# Tuning a nanobody against a chemokine-like protein

The target was the chemokine interleukin-8-like domain-containing protein of Tachysurus vachellii, or possibly one domain of it.

Target sequence: MTEGLFIQQPRCKCTKTIPMKFPDHLIVKMEKFQPGPHCKNTEIIATVKLIKLFTRCLNPDDVQVQNALKRRNLV

Starting nanobody, numbered sequentially along the chain: EVQLVESGGGLVQAGGSLRLSCVASGIILEDSATAWYRQPPGNERDWVATIALSTPTYADSVKGRFTVSRDNAKNTLYLQMNSLEPEDTATYYCWDLRFDIWGQGTLVTVSS

Computed backbone of the complex, before any changes:
């Protein structure tokens, strides 16, 4: 029997991040995910509201991202 | 298809002015947050200015010299660059937050 189930890439939620160079008030929700067995990176996902809601991954090393997390008691 | 196309780059002497354009298709810029970035030769891409809905913001290095604006009828983002310095030499890119898409860039060279 072949082992037909391979995890061929990490199961991180974020494949890339975007710059946080837009107003903080557009972010209606931020989520911080700690490193774990499936992803070695800290992942920051913002829910952004313009005309509709969408999500984008933010860079944890960005000072503006860290400040946004602090404002939301997520650090 | 969503597309951003920059234009207006060129060679300009220090102290001069230049206006860049970013024409969008497939998205309505009025409904989004769109930004200018620049990449100096051999360096990383740096943020320049953003207009989100109707609110502009600027990097400290360009405040008072650069103005971002949008013409909703033409679906075009502008960057007015005044008092240009050799340090402003870079490829300038348009970026859209909602679609996470970049233009191909337009080169600005500022000579002393």
């Amino acid at each position: 029997m072949t082992e037909g189930l391979f995890i061929q890439q990490p199961r991180c939620k974020c494949t890339k991040t975007i710059p946080m160079k837009f107003p903080d008030h557009l972010i209606v929700k931020m989520e911080k995910f700690q490193p774990g067995p499936h992803c070695k990176n800290t992942e920051i996902i913002a829910t952004v509201k313009l005309i509709k809601l969408f999500t984008r991954c933010l860079n944890p090393d960005d000072v503006q991202v860290q400040n946004a997390l602090k404002r939301r008691n997520l650090v | 298809e969503v597309q951003l196309v920059e234009s207006g780059g060129g060679l300009v002497q220090a102290g001069g002015s230049l206006r860049l354009s970013c024409v969008a298709s497939g998205i309505i810029l009025e409904d989004s947050a769109t930004a200018w970035y620049r990449q100096p030769p051999g360096n990383e891409r740096d943020w320049v200015a953003t207009i989100a809905l109707s609110t502009p913001t600027y990097a400290d290095s360009v405040k008072g010299r650069f103005t971002v604006s949008r013409d909703n009828a033409k679906n075009t983002l502008y960057l007015q660059m005044n008092s240009l310095e050799p340090e402003d030499t870079a490829t300038y890119y348009c970026w859209d937050l909602r679609f996470d898409i970049w233009g191909q860039g337009t080169l600005v060279t500022v000579s002393s």

Every structure and every effect on binding described here was computed, not measured.

## Trial 1: Asp100→Trp

The binder's Asp100, in CDR3, formed a salt bridge with target Lys16 and lay against Ile18. With tryptophan there, predicted affinity decreased, and the starting design remained the running best. No reliable pose emerged, but losing the charge pair probably hurt.

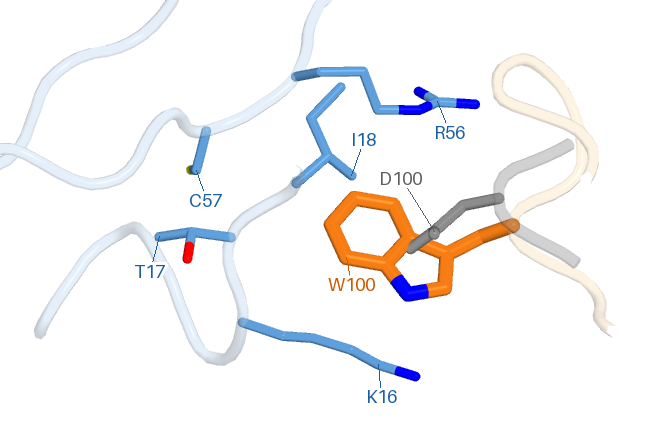
Asp100→Trp near target Lys16, Ile18 and Arg56, with the old side chain gray, the new one orange and the target's residues blue. The close-ups each come from a single predicted structure, whose polar contacts are dashed; the description keeps to bonds found in a majority of the models.

## Trial 2: Arg98→Gln

Arg98, in CDR3, rested on target Phe54 and made a backbone hydrogen bond to Arg56, with its positive charge close to Lys52. Predicted affinity increased, making this variant the running best. Glutamine kept the packing and the hydrogen bond, so the gain likely came from removing repulsion between like charges.

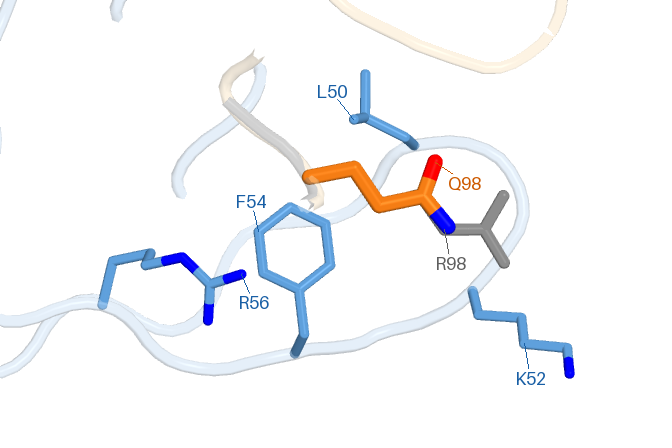
Arg98→Gln with target Leu50, Lys52, Phe54 and Arg56.

## Trial 3: Ser54→Gly

The binder's Ser54, in CDR2, had no consistent contact with the target. Predicted affinity was essentially unchanged, and serine stayed. Glycine made no steady contact either, suggesting that this side chain mattered little.

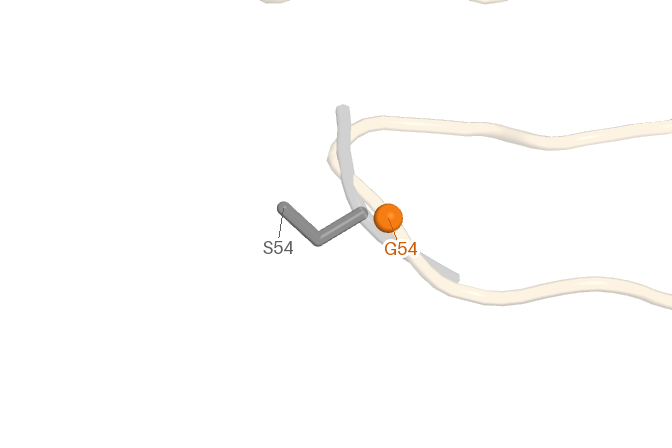
Ser54→Gly, with no target residue near enough to draw.

## Trial 4: Thr55→Glu + Gln98→Leu + Phe99→Tyr

Thr55, in CDR2, did not reliably reach the target. In CDR3, Gln98 contacted target Phe54 and Arg56, while Phe99 only grazed Arg56. Together the mutations increased predicted affinity, and all three entered the running best.

Glu55 lay against target Pro23 and hydrogen-bonded to His25. Leu98 kept the earlier contacts and added Leu50 and Lys52, whose long hydrocarbon stem can offer a nonpolar surface. Tyr99 still only grazed Arg56, and the binder's Trp95 lost touch with target Pro19. The new contacts plausibly helped, but no single mutation could be credited.

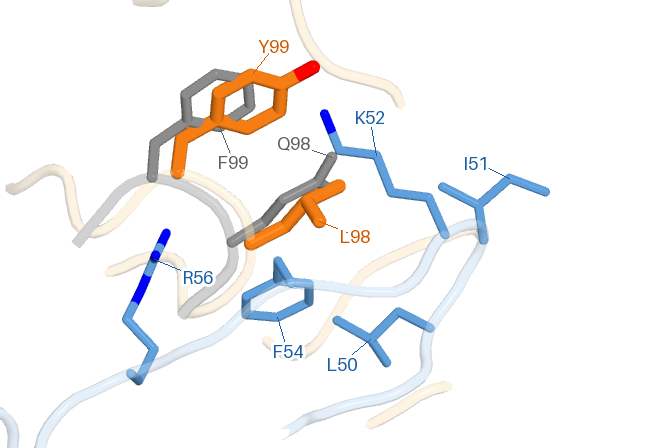
Gln98→Leu and Phe99→Tyr with target Leu50, Lys52, Phe54 and Arg56.

## Trial 5: Pro56→Ile

The binder's Pro56, in CDR2, made no lasting contact with the target. An increase in predicted affinity carried isoleucine into the running best. It made no lasting contact either, so the contacts did not explain the gain. Removing proline's backbone constraint may have let the loop settle differently.

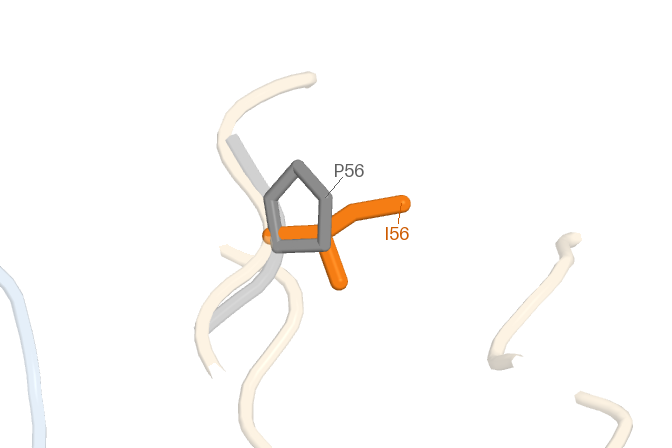
Pro56→Ile, with no target residue within drawing range.

## Trial 6: Glu30→Arg + Glu55→Ile + Leu98→Glu

Glu30, in CDR1, had no steady target contact. Glu55 touched target Pro23 and His25, and Leu98 lay on Leu50, Lys52 and Phe54. Predicted affinity fell sharply, and none of the mutations was kept.

Arg30 found no partner, and Ile55 retained target Pro23 but could not hydrogen-bond to His25. Glu98 gained a salt bridge to Lys52 while giving up Leu50. Either loss may have contributed.

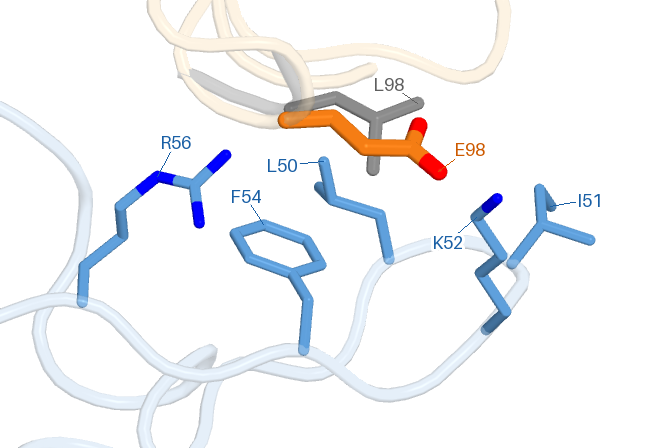
Leu98→Glu with target Leu50, Lys52, Phe54 and Arg56.

## Trial 7: Ser32→Ala + Leu53→Phe + Leu97→Met

Ser32, in CDR1, brushed target Leu50, against which the binder's Leu53, in CDR2, packed. Leu97, in CDR3, sat on target Phe22 and Phe54 and made a backbone hydrogen bond to Arg56. The combination caused a large decrease in predicted affinity and was dropped.

Ala32 still brushed target Leu50, and Phe53 reached Leu26 as well as Leu50. Met97 touched Ile18, Phe22, Val48 and Leu50 but lost Phe54 and the hydrogen bond. The binder's Leu98 also left target Lys52, while Trp95 and Asp100 gained packing. CDR3 may have shifted, though the responsible mutation was not isolated.

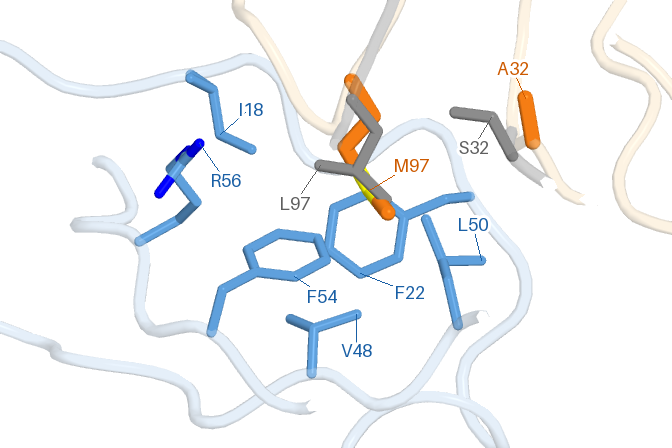
Leu97→Met and Ser32→Ala with target Ile18, Phe22, Val48, Leu50, Phe54 and Arg56.

## Trial 8: Asp100→Tyr

In the running best, Asp100 paired with target Lys16 and leaned on Arg56. Tyrosine lowered predicted affinity and was not adopted. It packed against Lys16 and Ile18 without a salt bridge, suggesting that aromatic packing was a poor substitute for an acid between two basic residues.

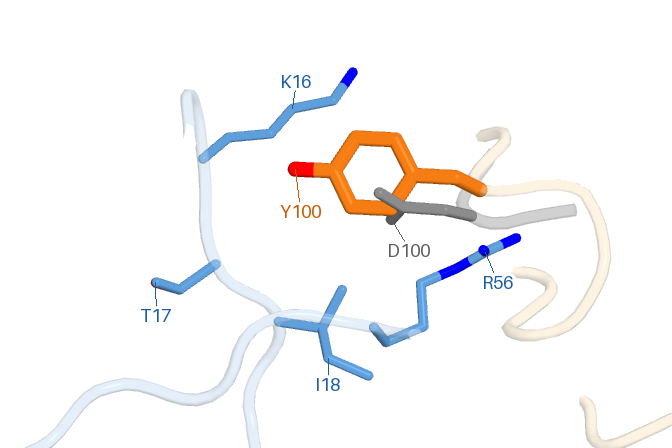
Asp100→Tyr with target Lys16, Ile18 and Arg56.

## Trial 9: Leu97→Lys

Leu97 lay against the rings of target Phe22 and Phe54. Predicted affinity dropped steeply with lysine, so leucine stayed. The complex could not be modelled with confidence. A charge would probably be costly to bury in this nonpolar patch, especially near target Arg56.

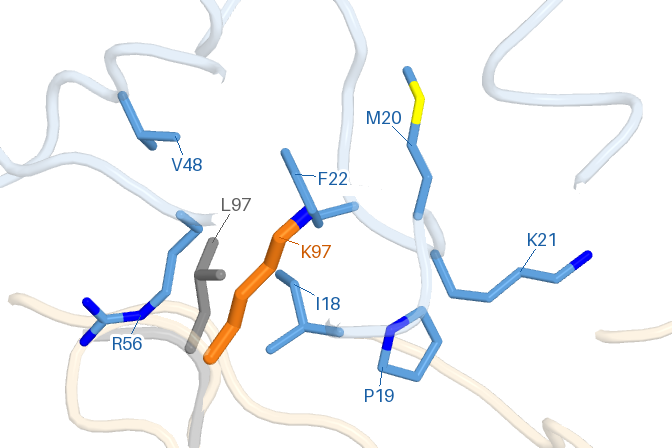
Leu97→Lys, laid onto the earlier design's pose, with target Ile18, Phe22, Val48 and Arg56.

## Trial 10: Trp95→Leu

Trp95, in CDR3, packed against target Ile18. Its replacement brought a large decrease in predicted affinity and was discarded. Leu95 merely skimmed target Lys21, and the binder's Leu97 lost contact with Phe54. The broad indole ring likely both covered Ile18 and supported the loop.

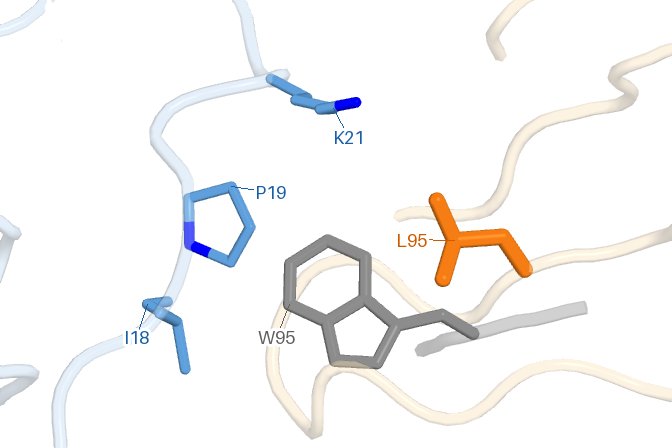
Trp95→Leu with target Ile18, Pro19 and Lys21.

## Trial 11: Leu97→Phe

Leu97 combined packing on target Phe22 and Phe54 with its backbone bond to Arg56. Predicted affinity was far lower with phenylalanine, and the running best stood.

Phe97 touched target Ile18, Phe22, Val48, Leu50, Phe54 and Arg56, and the binder's Tyr37, Glu55 and Asp100 gained packing. However, the backbone hydrogen bond vanished, and Leu98 left target Lys52. The larger ring may have pushed the loop out of position, a cost that extra contacts did not offset.

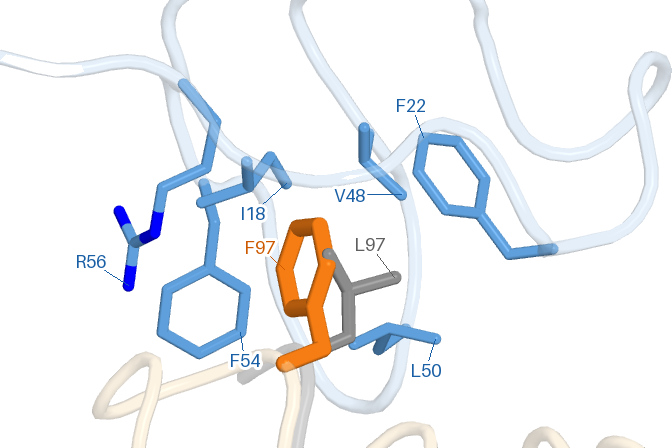
Leu97→Phe with target Ile18, Phe22, Val48, Leu50, Phe54 and Arg56.

## Trial 12: Ser32→Ala + Leu97→Ser + Leu98→Asp

Ser32 lightly touched target Leu50. Between them, Leu97 and Leu98 covered Phe22, Leu50, Lys52 and Phe54 and made backbone bonds to Arg56. Predicted affinity decreased greatly, and the set was rejected. No dependable pose was obtained. Making both leucines small and polar probably removed important nonpolar packing, though the three effects could not be separated.

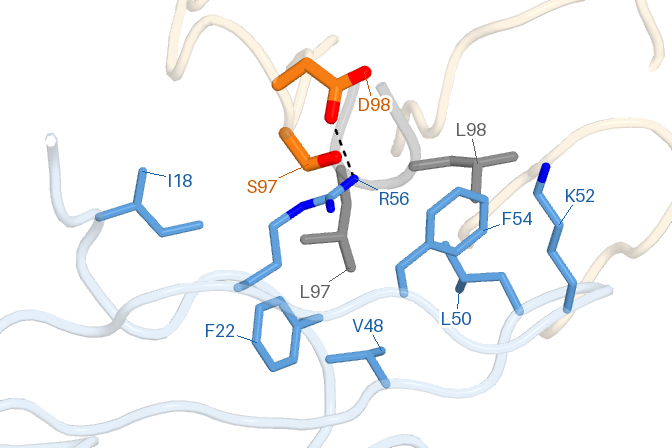
Leu97→Ser and Leu98→Asp with target Phe22, Leu50, Lys52, Phe54 and Arg56.

## Trial 13: Leu98→Glu

Leu98, which spanned target Leu50, Lys52 and Phe54, was this time mutated alone. Predicted affinity decreased, and leucine was retained.

Glu98 formed a salt bridge with target Lys52 and kept Phe54 and the backbone bond, but lost Leu50. The binder's Asp100 gained contact with target Ile18. Nonpolar coverage here was apparently worth more than a charge pair. The larger fall in trial 6 suggested that Glu30→Arg, Glu55→Ile or both had added a penalty.

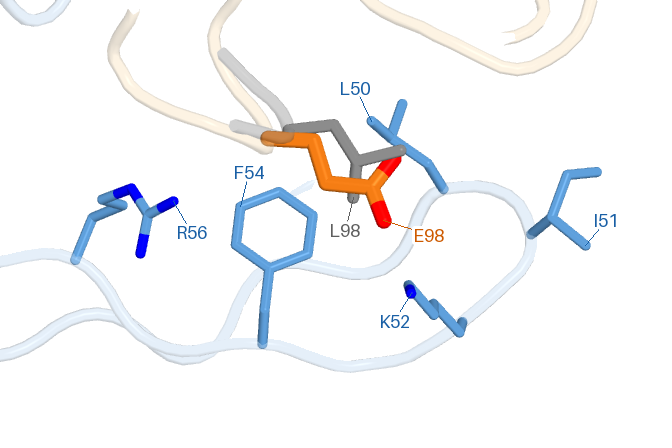
Leu98→Glu with target Leu50, Ile51, Lys52, Phe54 and Arg56.

## Trial 14: Asp100→Glu

Asp100 held its salt bridge to target Lys16 while resting on Arg56. Lengthening the acid by one carbon reduced predicted affinity, so aspartate remained. Glu100 formed salt bridges with both Lys16 and Arg56, and the contacts therefore did not explain the decrease. Holding a more flexible side chain in place may have carried a cost.

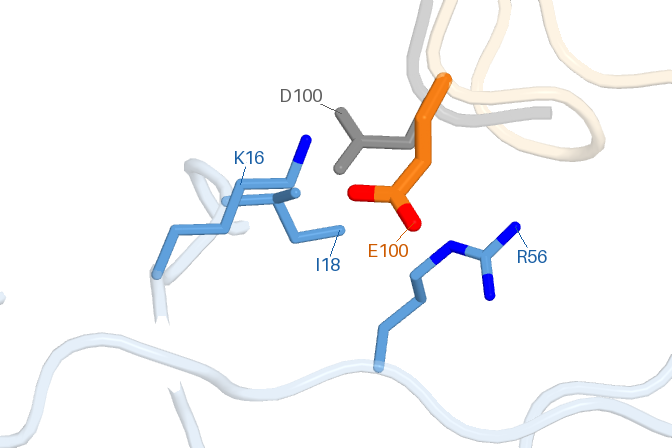
Asp100→Glu with target Lys16, Ile18 and Arg56.

## Trial 15: Asp100→Asn

Asp100, the partner of target Lys16, was exchanged for a neutral residue of similar size. Predicted affinity went down, leaving the running best unchanged. Asn100 lay against target Ile18 and Arg56 with no salt bridge. Taken with the other substitutions here, this suggested that both charge and short length mattered.

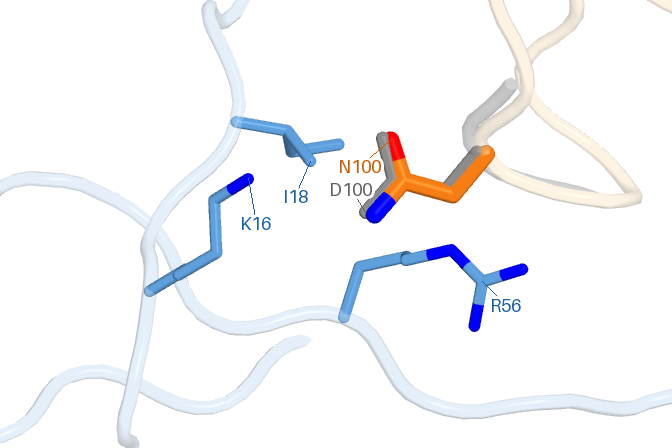
Asp100→Asn with target Lys16, Ile18 and Arg56.

## Trial 16: Ser32→Gly

Ser32 made only glancing contact with target Leu50. A decrease in predicted affinity followed, and serine was kept. Gly32 still skimmed Leu50, and the binder's Tyr37, Trp95 and Asp100 gained packing, so the contacts offered no explanation. Glycine may have made CDR1 too flexible.

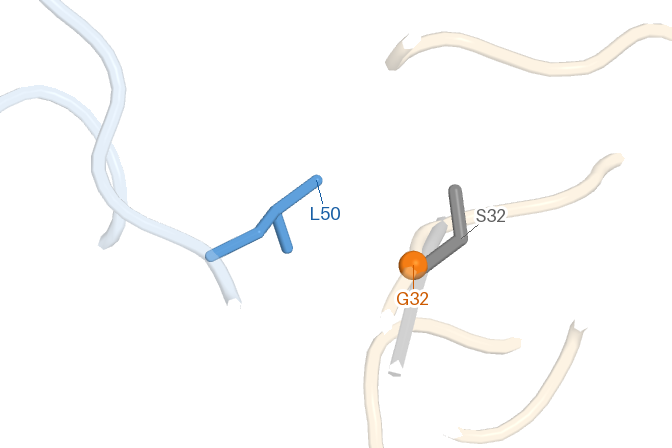
Ser32→Gly with target Leu50.

## Trial 17: Leu97→Gly

Glycine removed the Leu97 side chain that sat on target Phe22 and Phe54. Predicted affinity decreased sharply, and the mutation was set aside. There was no trustworthy pose to inspect, but the nonpolar patch was probably left unfilled and the loop loosened.

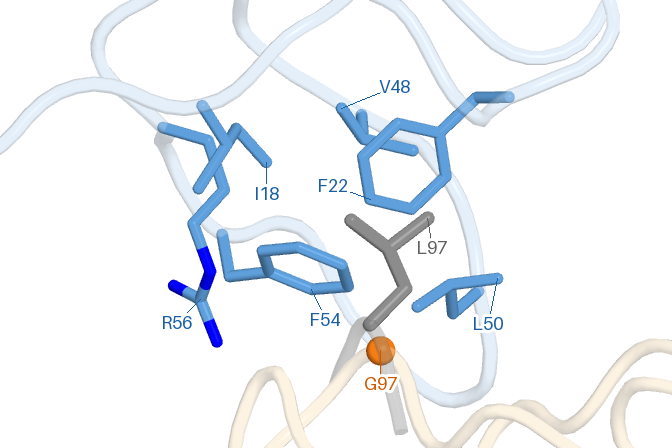
Leu97→Gly with target Ile18, Phe22, Val48, Leu50, Phe54 and Arg56.

## Trial 18: Ser32→Tyr

Ser32, just within reach of target Leu50, gave way to an aromatic residue. The loss in predicted affinity was large, and the running best was retained.

Tyr32 packed against target Leu50, and the binder's Glu55, Trp95 and Leu97 gained packing. Yet Leu97 lost its backbone bond to target Arg56, and Leu98 lost Lys52. As with Phe97, added bulk seemed to displace CDR3.

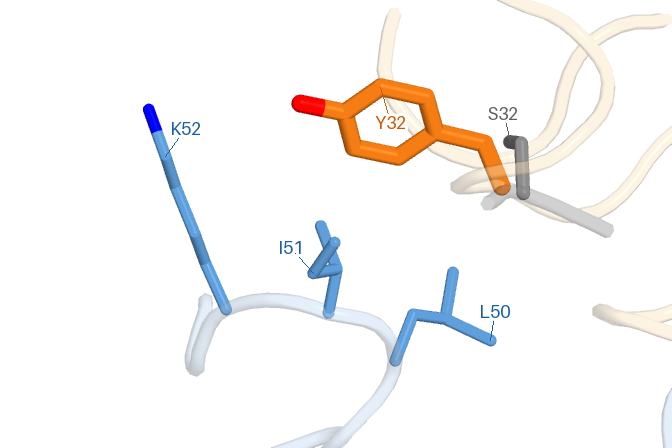
Ser32→Tyr with target Leu50, Ile51 and Lys52.

## What the target wants from a binder

The best design overall came from trial 5 and differed from the start by Thr55→Glu + Pro56→Ile + Arg98→Leu + Phe99→Tyr. Its predicted affinity was far higher than the starting design's, and its modelled interface was moderately confident.

Final sequence: EVQLVESGGGLVQAGGSLRLSCVASGIILEDSATAWYRQPPGNERDWVATIALSEITYADSVKGRFTVSRDNAKNTLYLQMNSLEPEDTATYYCWDLLYDIWGQGTLVTVSS

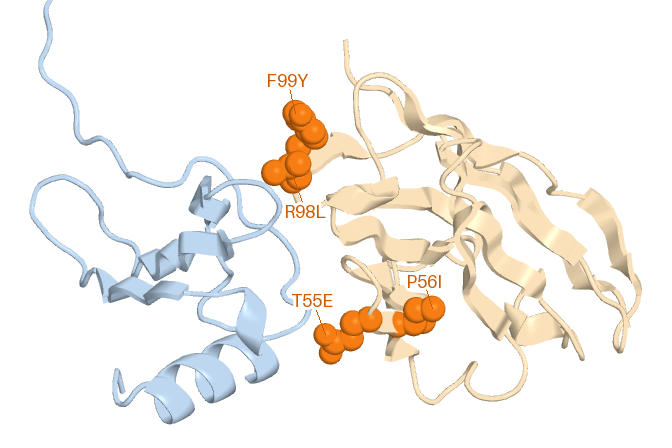
The final complex, with the target pale blue, the binder pale orange and the side chains that differ from the start as orange spheres.

The predictions favored an interface centered on CDR3. Binder position 95 preferred tryptophan's broad ring against target Ile18. Positions 97 and 98 preferred leucines, covering target Phe22, Leu50, Lys52 and Phe54 while their backbones bonded to Arg56. Position 100 preferred a short acid facing target Lys16.

Around this core, the predictions favored serine at binder position 32 and isoleucine over proline at 56. Glu55 reached target Pro23 and His25, although its benefit was never isolated. The binder's Asp31, Ala33, Tyr37, Trp47, Thr50, Ala52 and Leu53 also touched the target, but none was tested alone.

The predictions disfavored charge at binder positions 97 and 98, glycine or aromatic bulk at 32 and 97, a smaller side chain at 95, and a neutral or longer one at 100. Above all, extra packing did not pay when it came at the expense of Leu97's backbone hydrogen bond to target Arg56.